Antibody mutations against the molybdopterin synthase sulfur carrier subunit

A tyrosine on one strand of the target offers a broad aromatic ring, with an arginine and a glutamate nearby. It belongs to the molybdopterin synthase sulfur carrier subunit from FCB group bacteria, and the binder is an antibody Fv. All structures and outcomes here are computed, and none has been tested experimentally.

Target sequence: MEKTITVTVRCFSLVSDALGKSAFELDLPHGATAKLVLEKVRERMPAELNALPIRIAVNQEYILGDAELQHQDEVALIPPVSGG

Starting antibody: VH: QVQLVQSGAEVKKPGASVKVSCKASGYTFTDYLMHWVRQAPGQRLEWMGWIDLEVGFTRYSQKFQDRVTITRDTSTTTAYMELSSLRSEDTAVYYCALQDLAEGSGQFLIWGQGTMVTVSS VL: DIVMTQSPDSLAVSLGERATINCKSSQSLLRRSRRKNYGAWYQQKPGQPPNLLIYWISTRASGVPDRFSGSGSGTDFTLTISSLQAEDVAVYYCHQSHKSTHTFGGGTKVEIK

The predicted pose of the binder on its target:
């Protein structure tokens, strides 16, 4: 069964400042991972922020790897805390 | 080899605060969460919270969130746990423990030696 | 918070015999993003920090003897020591790490009968 999924991306601190948004929806192909979300967000960010370490949480689960997303998942992009 | 070395034992009065340090040696300060876990004499282990050592994001146990602050200093590879408004029931051994995020298991493979904190009048 | 309930509180087992410890979680420990149950077992000897034995219910940590095994579900899971050795005398804790929070069970003291 072919389908797309829609996730909510939540942005904080430097990421939200760079995008001008604290949240937005993103449509993805079925099977997409949290890594793809980060890639798409980095395409929208200034190049000088490409080295910024950004962690990912999916439905409040702090992850490092390539967890598969599901429809209506919430993906949080967590940059370094201020001063760091 | 990675080691976690904690600050020495503390004796505090009720109402005071304590700040325990945990210095990591032998590894870079990236892709790890530092956890704080305490154990009162004869009691179960209690998880207090963690800090992402690279980005500084924290998560706290509901029990401790109003009294605990976890911080880190990347230049000295040291994490800190501060517990305020101490009570006698806060008497415990406080451990730091490392979680390797790349492992993916969510488990603590490396532990500090523990710091005894005694709260008495 | 997720409540972890261990049974029994203590257990006496003859050398070479089987020891079995049970843990119940108040919520499923399944992380959908990883399709794994985040239940674990730790061993603690006096004056030492805990040592990891089993994670994801049934996966043995590196260096852990194969007499230790885990089984069960994300709500009910078990640690088995198939042939108890003298060095296995310790307190055993079940543990959860679902949604990046952590809770330990009350512990089970294992002794030689």
């Amino acid at each position: 069964m072919e389908k797309t999924i829609t996730v909510t991306v939540r942005c904080f601190s430097l990421v939200s400042d760079a995008l001008g948004k604290s949240a937005f929806e993103l449509d993805l192909p079925h099977g997409a991972t949290a890594k793809l979300v980060l890639e798409k967000v980095r395409e929208r960010m200034p190049a000088e922020l490409n080295a910024l370490p950004i962690r990912i949480a999916v439905n409040q689960e702090y992850i490092l790897g390539d967890a598969e997303l599901q429809h209506q998942d919430e993906v949080a992009l967590i940059p370094p805390v201020s001063g760091g | 080899q990675v080691q976690l070395v904690q600050s020495g034992a503390e004796v505090k009065k009720p109402g005071a605060s304590v700040k325990v340090s945990c210095k990591a040696s032998g590894y870079t300060f990236t892709d790890y969460l530092m956890h704080w876990v305490r154990q009162a004499p004869g009691q179960r282990l209690e998880w207090m919270g963690w800090i992402d050592l690279e980005v500084g994001f924290t998560r706290y146990s509901q029990k401790f969130q109003d009294r605990v602050t976890i911080t880190r200093d990347t230049s000295t590879t040291t994490a800190y746990m501060e517990l305020s408004s101490l009570r006698s029931e806060d008497t415990a051994v406080y451990y730091c423990a490392l979680q390797d995020l790349a492992e993916g298991s969510g488990q603590f493979l490396i532990w500090g030696q523990g710091t005894m904190v005694t709260v008495s009048s | 918070d997720i409540v972890m309930t261990q049974s029994p509180d203590s257990l006496a087992v003859s050398l070479g015999e089987r020891a079995t410890i049970n843990c119940k979680s108040s919520q499923s420990l399944l992380r959908r993003s990883r399709r794994k149950n985040y239940g674990a077992w730790y061993q603690q000897k006096p004056g030492q920090p805990p040592n990891l034995l089993i994670y994801w219910i049934s996966t043995r940590a590196s260096g852990v003897p194969d007499r230790f095994s885990g089984s069960g579900s994300g709500t009910d899971f078990t640690l088995t020591i198939s042939s108890l050795q003298a060095e296995d005398v310790a307190v055993y804790y079940c543990h959860q790490s679902h949604k990046s929070t952590h809770t330990f069970g009350g512990g089970t003291k294992v002794e030689i009968k």

The prefixes H: and L: mark the antibody's heavy and light chains, and unprefixed residues belong to the target. Numbering runs sequentially along each chain. Every trial is built on, and compared with, the running best.

Trial 1. What follows from H:L33A in CDR-H1 and L:R31N in CDR-L1?

Prediction: Binding is essentially unchanged, and the starting design stays the running best. Alanine gives up the leucine's packing on Tyr62, and asparagine only grazes Glu61, where arginine rested. A new backbone hydrogen bond between L:Lys99 and Glu61 may offset these losses.

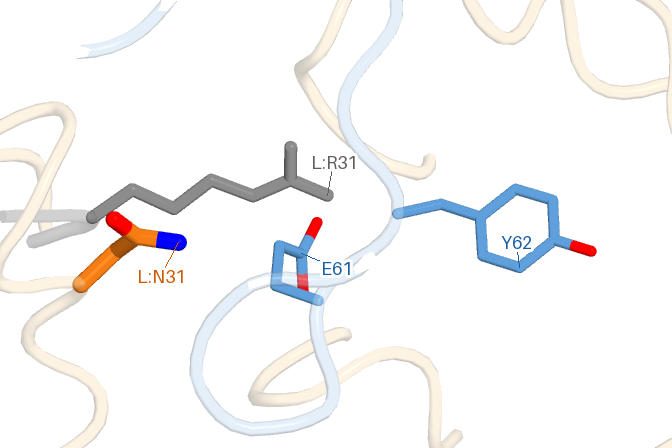
L:R31N near Glu61 and Tyr62, with the old side chain gray, the new one orange and target residues blue. Here and below, any dashes link polar atoms that lie close in one sampled model; a bond that most other predictions lack is treated as absent in the text.

Trial 2. How do H:V55I and H:F57Y, both in CDR-H2, fare?

Prediction: Binding is improved, and both mutations enter the running best. Isoleucine keeps valine's packing on Pro53, Arg55 and Pro80 and its backbone hydrogen bond with Val81, while also reaching Ile78. Tyrosine lies against Tyr62 and Ile78 as phenylalanine did, though H:Glu54 slips off Pro53. Fuller hydrophobic packing is a plausible cause, but neither mutation is tested alone.

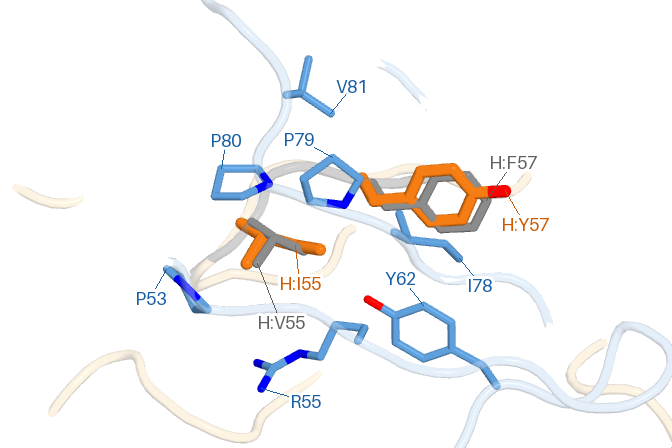
H:V55I and H:F57Y with Pro53, Arg55, Tyr62, Ile78, Pro80 and Val81.

Trial 3. What if the same positions take H:I55W and H:Y57K?

Prediction: The calculation strongly disfavors the pair and finds no reliable pose. Tryptophan may be too bulky for the isoleucine's place between Pro53 and Pro80, while lysine replaces the ring against Tyr62 and Ile78 with a flexible, charged chain.

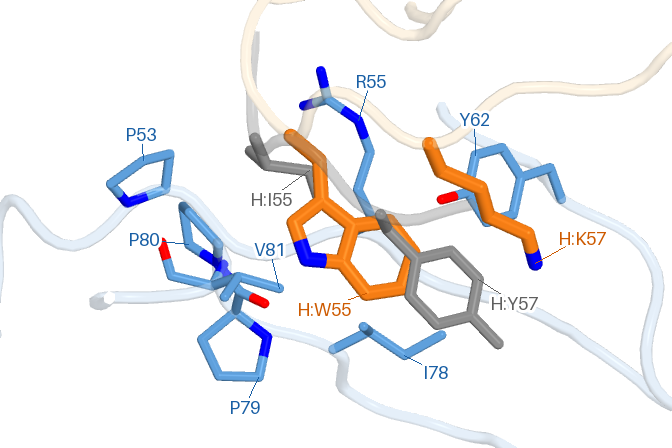
H:I55W and H:Y57K with Pro53, Arg55, Tyr62, Ile78 and Pro80.

Trial 4. What comes of H:D31T in CDR-H1 with L:S100K in CDR-L3?

Prediction: Binding is greatly reduced, and the antibody cannot be placed with confidence. H:Asp31 pairs with Arg55 and touches Leu64, and L:Ser100 hydrogen bonds to the Tyr62 backbone. Threonine cannot make that salt bridge, and lysine may be too long for the serine's close approach.

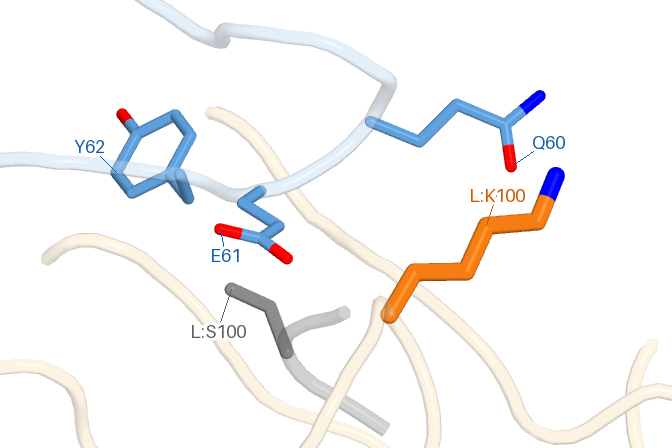
L:S100K laid onto the earlier design's pose, beside Gln60, Glu61 and Tyr62.

Trial 5. How does CDR-H2 respond to H:I55E and H:R59N?

Prediction: This pair is heavily disfavored, leaving no dependable pose. Glutamate might seem a partner for Arg55, but it would put a charge against the nonpolar Pro53, Ile78 and Pro80. Asparagine may also be too short to keep the hydrogen bond from H:Arg59 to the Gln60 backbone.

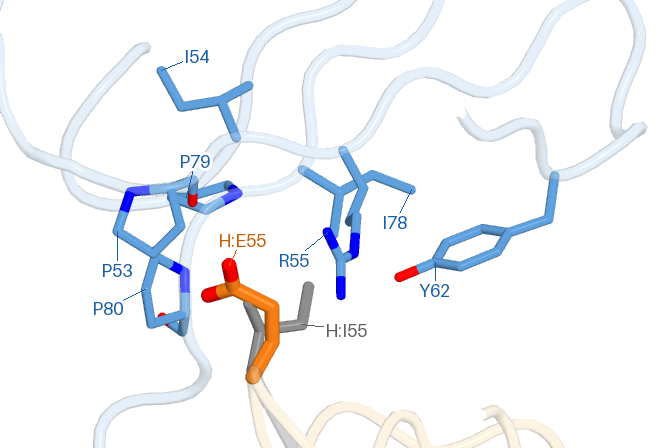
H:I55E laid onto the earlier design's pose, among Pro53, Arg55, Ile78 and Pro80.

Trial 6. What is the effect of H:W50V in CDR-H2 and L:K99N in CDR-L3?

Prediction: Binding falls sharply, and the model settles on no clear arrangement. H:Trp50 sets its broad ring against Tyr62, a surface valine probably cannot cover. Asparagine also replaces the long lysine lying against Glu61, so either mutation could contribute.

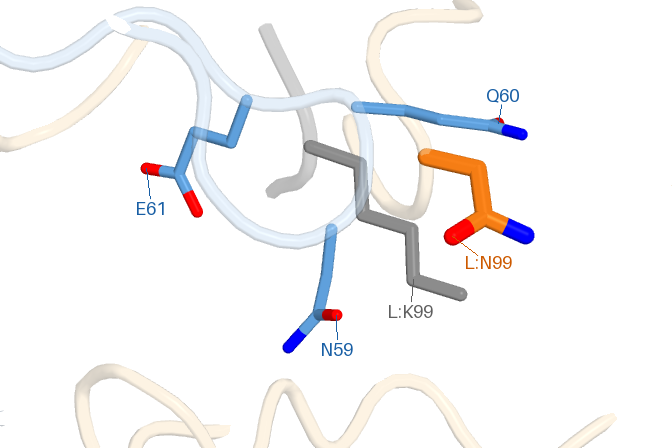
L:K99N beside Asn59, Gln60 and Glu61.

Trial 7. What happens with H:D31F and L:S100M?

Prediction: Binding is reduced. Phenylalanine leans on Arg55 and Leu64 without the aspartate's salt bridge. Methionine lies against Glu61 and Tyr62 without the serine's hydrogen bond, and H:Leu33 loses contact with Tyr62. The new nonpolar packing apparently does not repay what is lost.

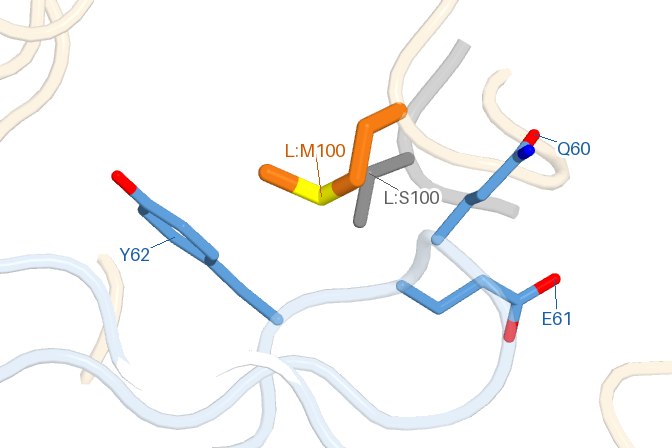
L:S100M beside Gln60, Glu61 and Tyr62.

Trial 8. How does the design take H:D52Y in CDR-H2 and L:S33F in CDR-L1?

Prediction: The calculation disfavors them by a wide margin and yields no trustworthy pose. H:Asp52 forms a salt bridge with Arg55 and both touches and hydrogen bonds to Tyr62, while L:Ser33 hydrogen bonds to Glu61. Large rings probably cannot reproduce these short polar links.

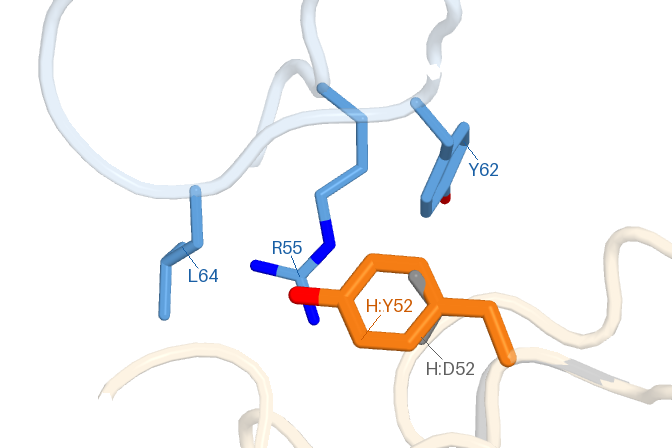
H:D52Y laid onto the earlier design's pose, near Arg55, Tyr62 and Leu64.

Trial 9. What do L:R32V in CDR-L1 and L:S100R in CDR-L3 do?

Prediction: Binding is much reduced, with no convincing placement. Valine removes the charge that pairs L:Arg32 with Asp73. The new arginine could in principle complement Glu61, but it may not fit where serine meets the Tyr62 backbone.

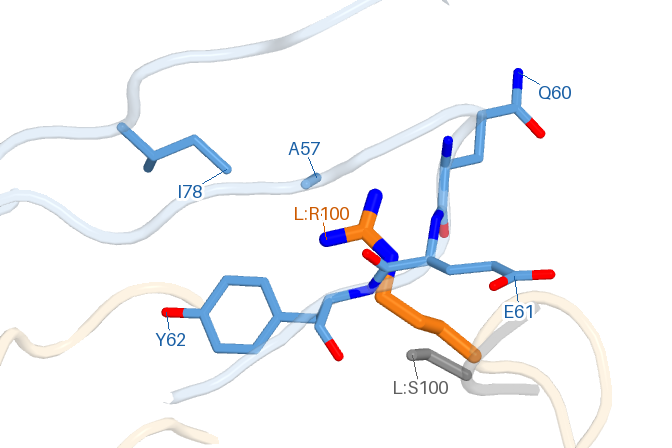
L:S100R laid onto the earlier design's pose, near Gln60, Glu61, Tyr62 and Ile78.

Trial 10. Where do H:E54W in CDR-H2 and L:S33V lead?

Prediction: The variant is disfavored. Tryptophan trades the glutamate's salt bridge with Arg55 for packing on Pro53 and Arg55, and valine trades the hydrogen bond to Glu61 for contact with Ile63. H:Thr30 gains a backbone hydrogen bond to Arg55. However, H:Ile55 leaves Pro53, and both H:Tyr57 and L:Ser100 lose their links to Tyr62, suggesting a wider disturbance.

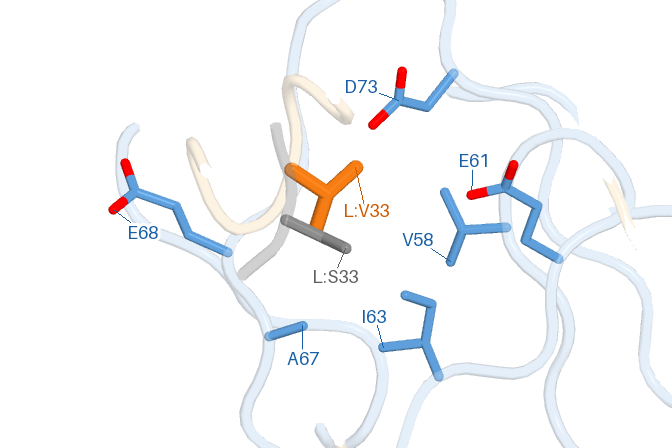
L:S33V with Val58, Glu61, Ile63, Glu68 and Asp73.

Trial 11. What results from L:L30Y and L:S33N, both in CDR-L1?

Prediction: The calculation favors this pair, which joins the running best. Asparagine exchanges the serine's bond to Glu61 for hydrogen bonds to Asp73 and the Glu68 backbone. Nearby, L:Arg31 bonds to the Val58 backbone, L:Arg34 pairs with Asp66 and L:Tyr38 bonds to Glu61. The loop seems to suit this acidic patch better. Neither leucine nor tyrosine at L:30 steadily touches the target, though an indirect effect is possible.

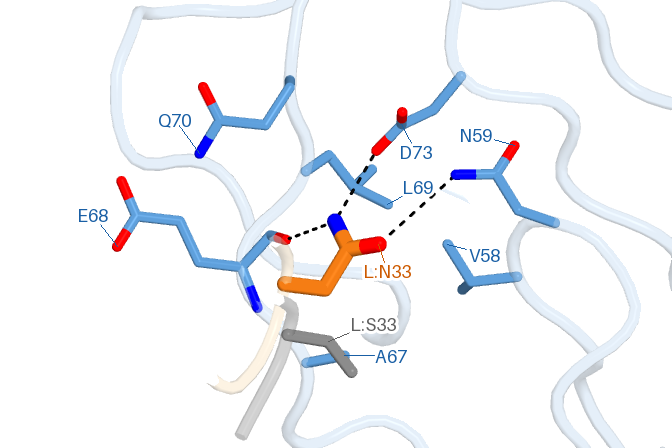
L:S33N with Val58, Glu68, Gln70 and Asp73.

Trial 12. How do H:W50S and, in CDR-H3, H:L101V perform?

Prediction: Binding drops steeply. Serine loses the tryptophan's contact with Tyr62. Valine also leaves that ring, keeping the leucine's contact with Leu64 while gaining Arg55 and a backbone hydrogen bond with Gly65. The links from H:Asp31 to Arg55, H:Arg59 to Gln60 and L:Arg34 to Asp66 disappear. Uncovering Tyr62 probably loosens the whole interface.

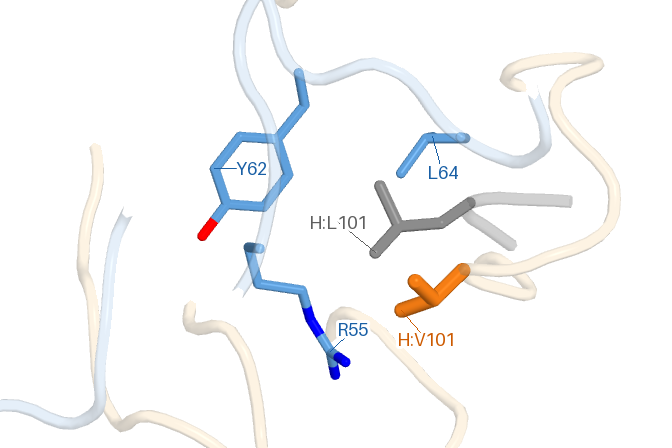
H:L101V with Arg55, Tyr62 and Leu64.

Trial 13. What about H:I55F together with L:S100V?

Prediction: Binding is reduced. Phenylalanine keeps most of the isoleucine's contacts and adds Ile54 and Pro79, but loses Ile78. H:Tyr57 leaves Tyr62 and bonds to the Pro79 backbone, while H:Glu54 parts from Arg55 and H:Arg59 from Gln60. Valine gives up the serine's hydrogen bond and merely brushes Gln60. The larger ring may be displacing its neighbors.

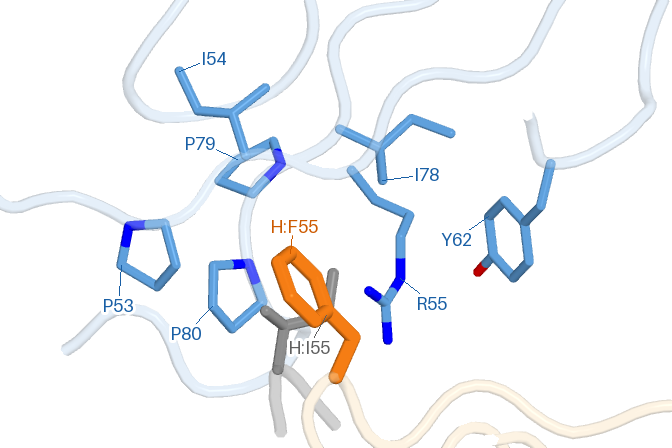
H:I55F among Pro53, Ile54, Arg55, Ile78, Pro79 and Pro80.

Trial 14. How does CDR-L3 respond to L:K99H and L:S100T?

Prediction: The pair is disfavored by the calculation. L:Lys99 rests on Gln60 in the running best, whereas histidine finds no lasting partner. Threonine touches Glu61 and Tyr62 but, despite its hydroxyl, lacks the serine's bond to the Tyr62 backbone. The links from H:Arg59 to Gln60, L:Arg31 to Val58 and L:Arg34 to Asp66 also go. Even an extra methyl group may be awkward here.

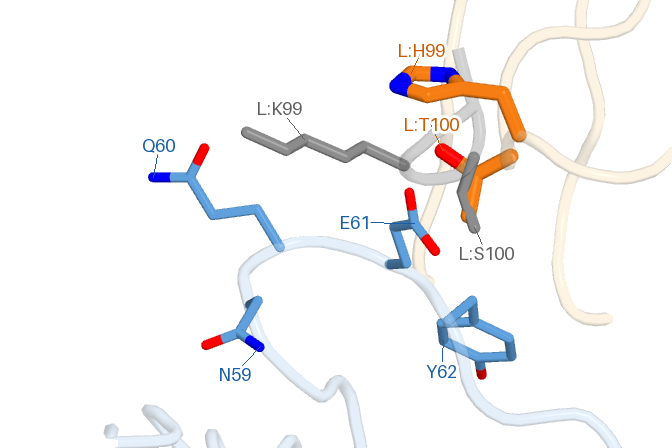
L:S100T and L:K99H beside Asn59, Gln60, Glu61 and Tyr62.

Trial 15. What follows from H:D31N and H:Y57G?

Prediction: Binding is greatly reduced. Asparagine stays against Leu64 but loses the salt bridge with Arg55. Glycine removes the ring covering Tyr62 and Ile78, leaving only a faint touch on Val81, and may make the loop more flexible. The hydrogen bonds from H:Arg59 to Gln60 and L:Asn33 to Asp73 are also lost.

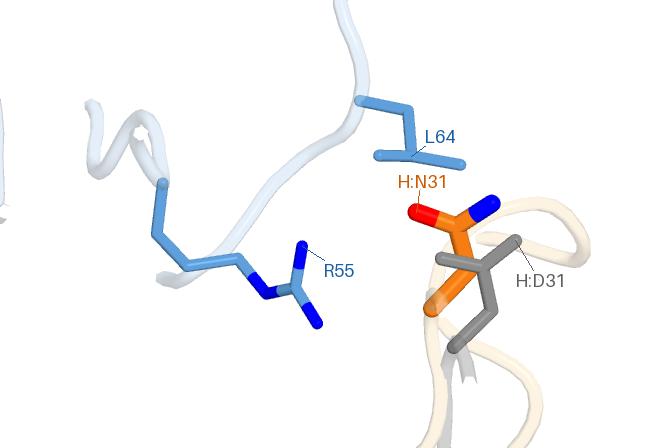
H:D31N beside Arg55 and Leu64.

Trial 16. What if H:D31N comes with H:G104E in CDR-H3 instead?

Prediction: Binding is improved, and both mutations pass into the running best. The contacts do not explain why. Asparagine gives up the salt bridge and Leu64, only skimming Arg55, and H:104 has no stable target contact before or after. L:Arg34 also loses Asp66, and L:Tyr38 loses Glu61. The result does suggest that the aspartate is dispensable and that H:Y57G drove the loss in trial 15.

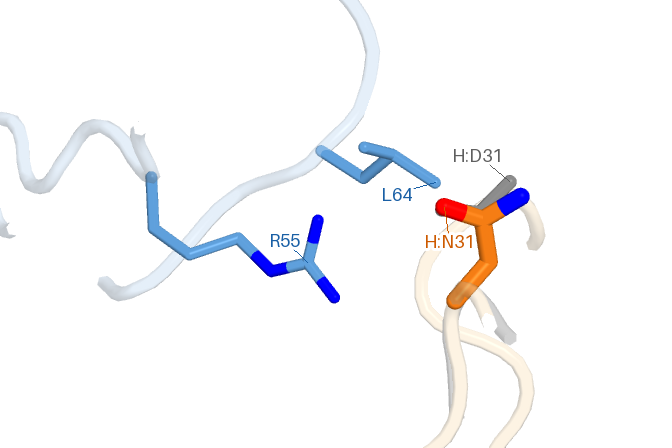
H:D31N with Arg55 and Leu64.

Trial 17. What is the outcome of H:N31Y and H:I55Q?

Prediction: The calculation strongly disfavors them and offers no reliable pose. Tyrosine adds bulk where asparagine lightly meets Arg55. Glutamine puts a polar amide in the isoleucine's largely nonpolar place among Pro53, Ile78 and Pro80, probably a poor match.

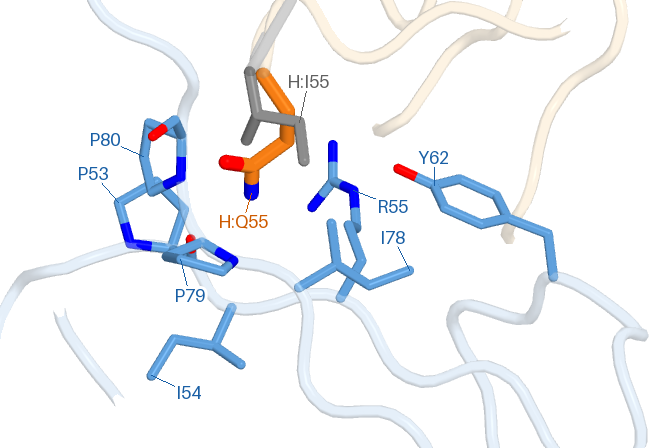
H:I55Q laid onto the earlier design's pose, among Pro53, Arg55, Ile78 and Pro80.

Trial 18. How do H:W50I and H:D52Q fare in CDR-H2?

Prediction: Binding is far lower, and the antibody has no well-defined position. Isoleucine lacks the tryptophan's flat face for Tyr62. Glutamine is longer than aspartate and uncharged, so it cannot form the salt bridge with Arg55 and may miss the hydrogen bond to Tyr62.

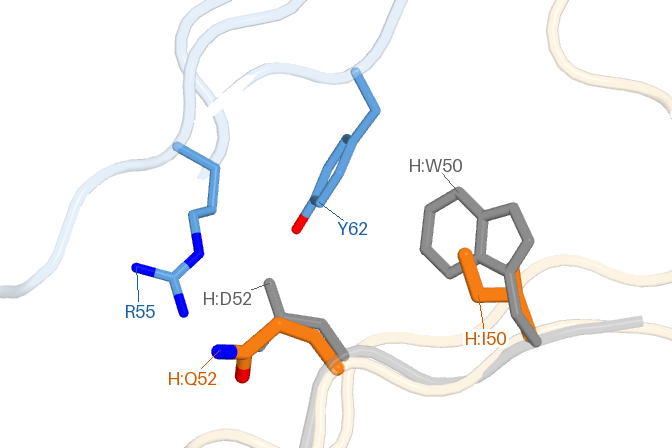
H:D52Q and H:W50I laid onto the earlier design's pose, beside Arg55 and Tyr62.

The overall best is the design from trial 16, carrying H:D31N, H:V55I, H:F57Y, H:G104E, L:L30Y and L:S33N. Its predicted binding is greatly improved over the start, and its interface is modelled with moderate confidence.

Final antibody: VH: QVQLVQSGAEVKKPGASVKVSCKASGYTFTNYLMHWVRQAPGQRLEWMGWIDLEIGYTRYSQKFQDRVTITRDTSTTTAYMELSSLRSEDTAVYYCALQDLAEESGQFLIWGQGTMVTVSS VL: DIVMTQSPDSLAVSLGERATINCKSSQSLYRRNRRKNYGAWYQQKPGQPPNLLIYWISTRASGVPDRFSGSGSGTDFTLTISSLQAEDVAVYYCHQSHKSTHTFGGGTKVEIK

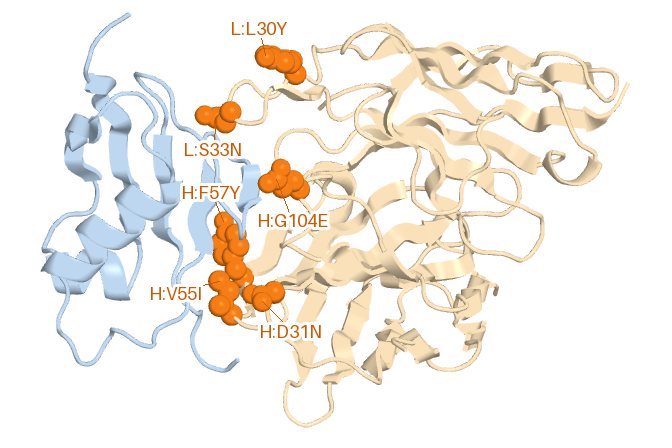
The whole final complex, with the target pale blue, the binder pale orange and side chains that differ from the start as orange spheres.

What does this target want from a binder? Because mutations come in pairs, preferences at single positions are inferences. The predictions favor surrounding Tyr62 with tryptophan at H:50, an aromatic ring at H:57 and leucine at H:101, while leucine at H:33 appears less important. They favor aspartate at H:52, linking Tyr62 and Arg55, and glutamate at H:54 as another partner for Arg55. H:31 can do without its charge when it is asparagine. H:55 suits a branched aliphatic side chain, with isoleucine reaching Pro53, Ile78 and Pro80.

On the light chain, the predictions favor serine at L:100 against the Tyr62 backbone, next to lysine at L:99, with H:Arg59 reaching the nearby Gln60 backbone. The acidic patch suits a basic, polar CDR-L1: L:Arg31 pairs with Glu61, L:Arg32 with Asp73 and L:Arg35 with Glu68, while L:Asn33 supplies hydrogen bonds.

The calculation disfavors variants that shrink H:50, remove the ring at H:57, replace the acids at H:52 or H:54, or enlarge L:100. It also argues against aromatic or polar side chains at H:55, rings at H:31 and hydrophobic side chains at L:33.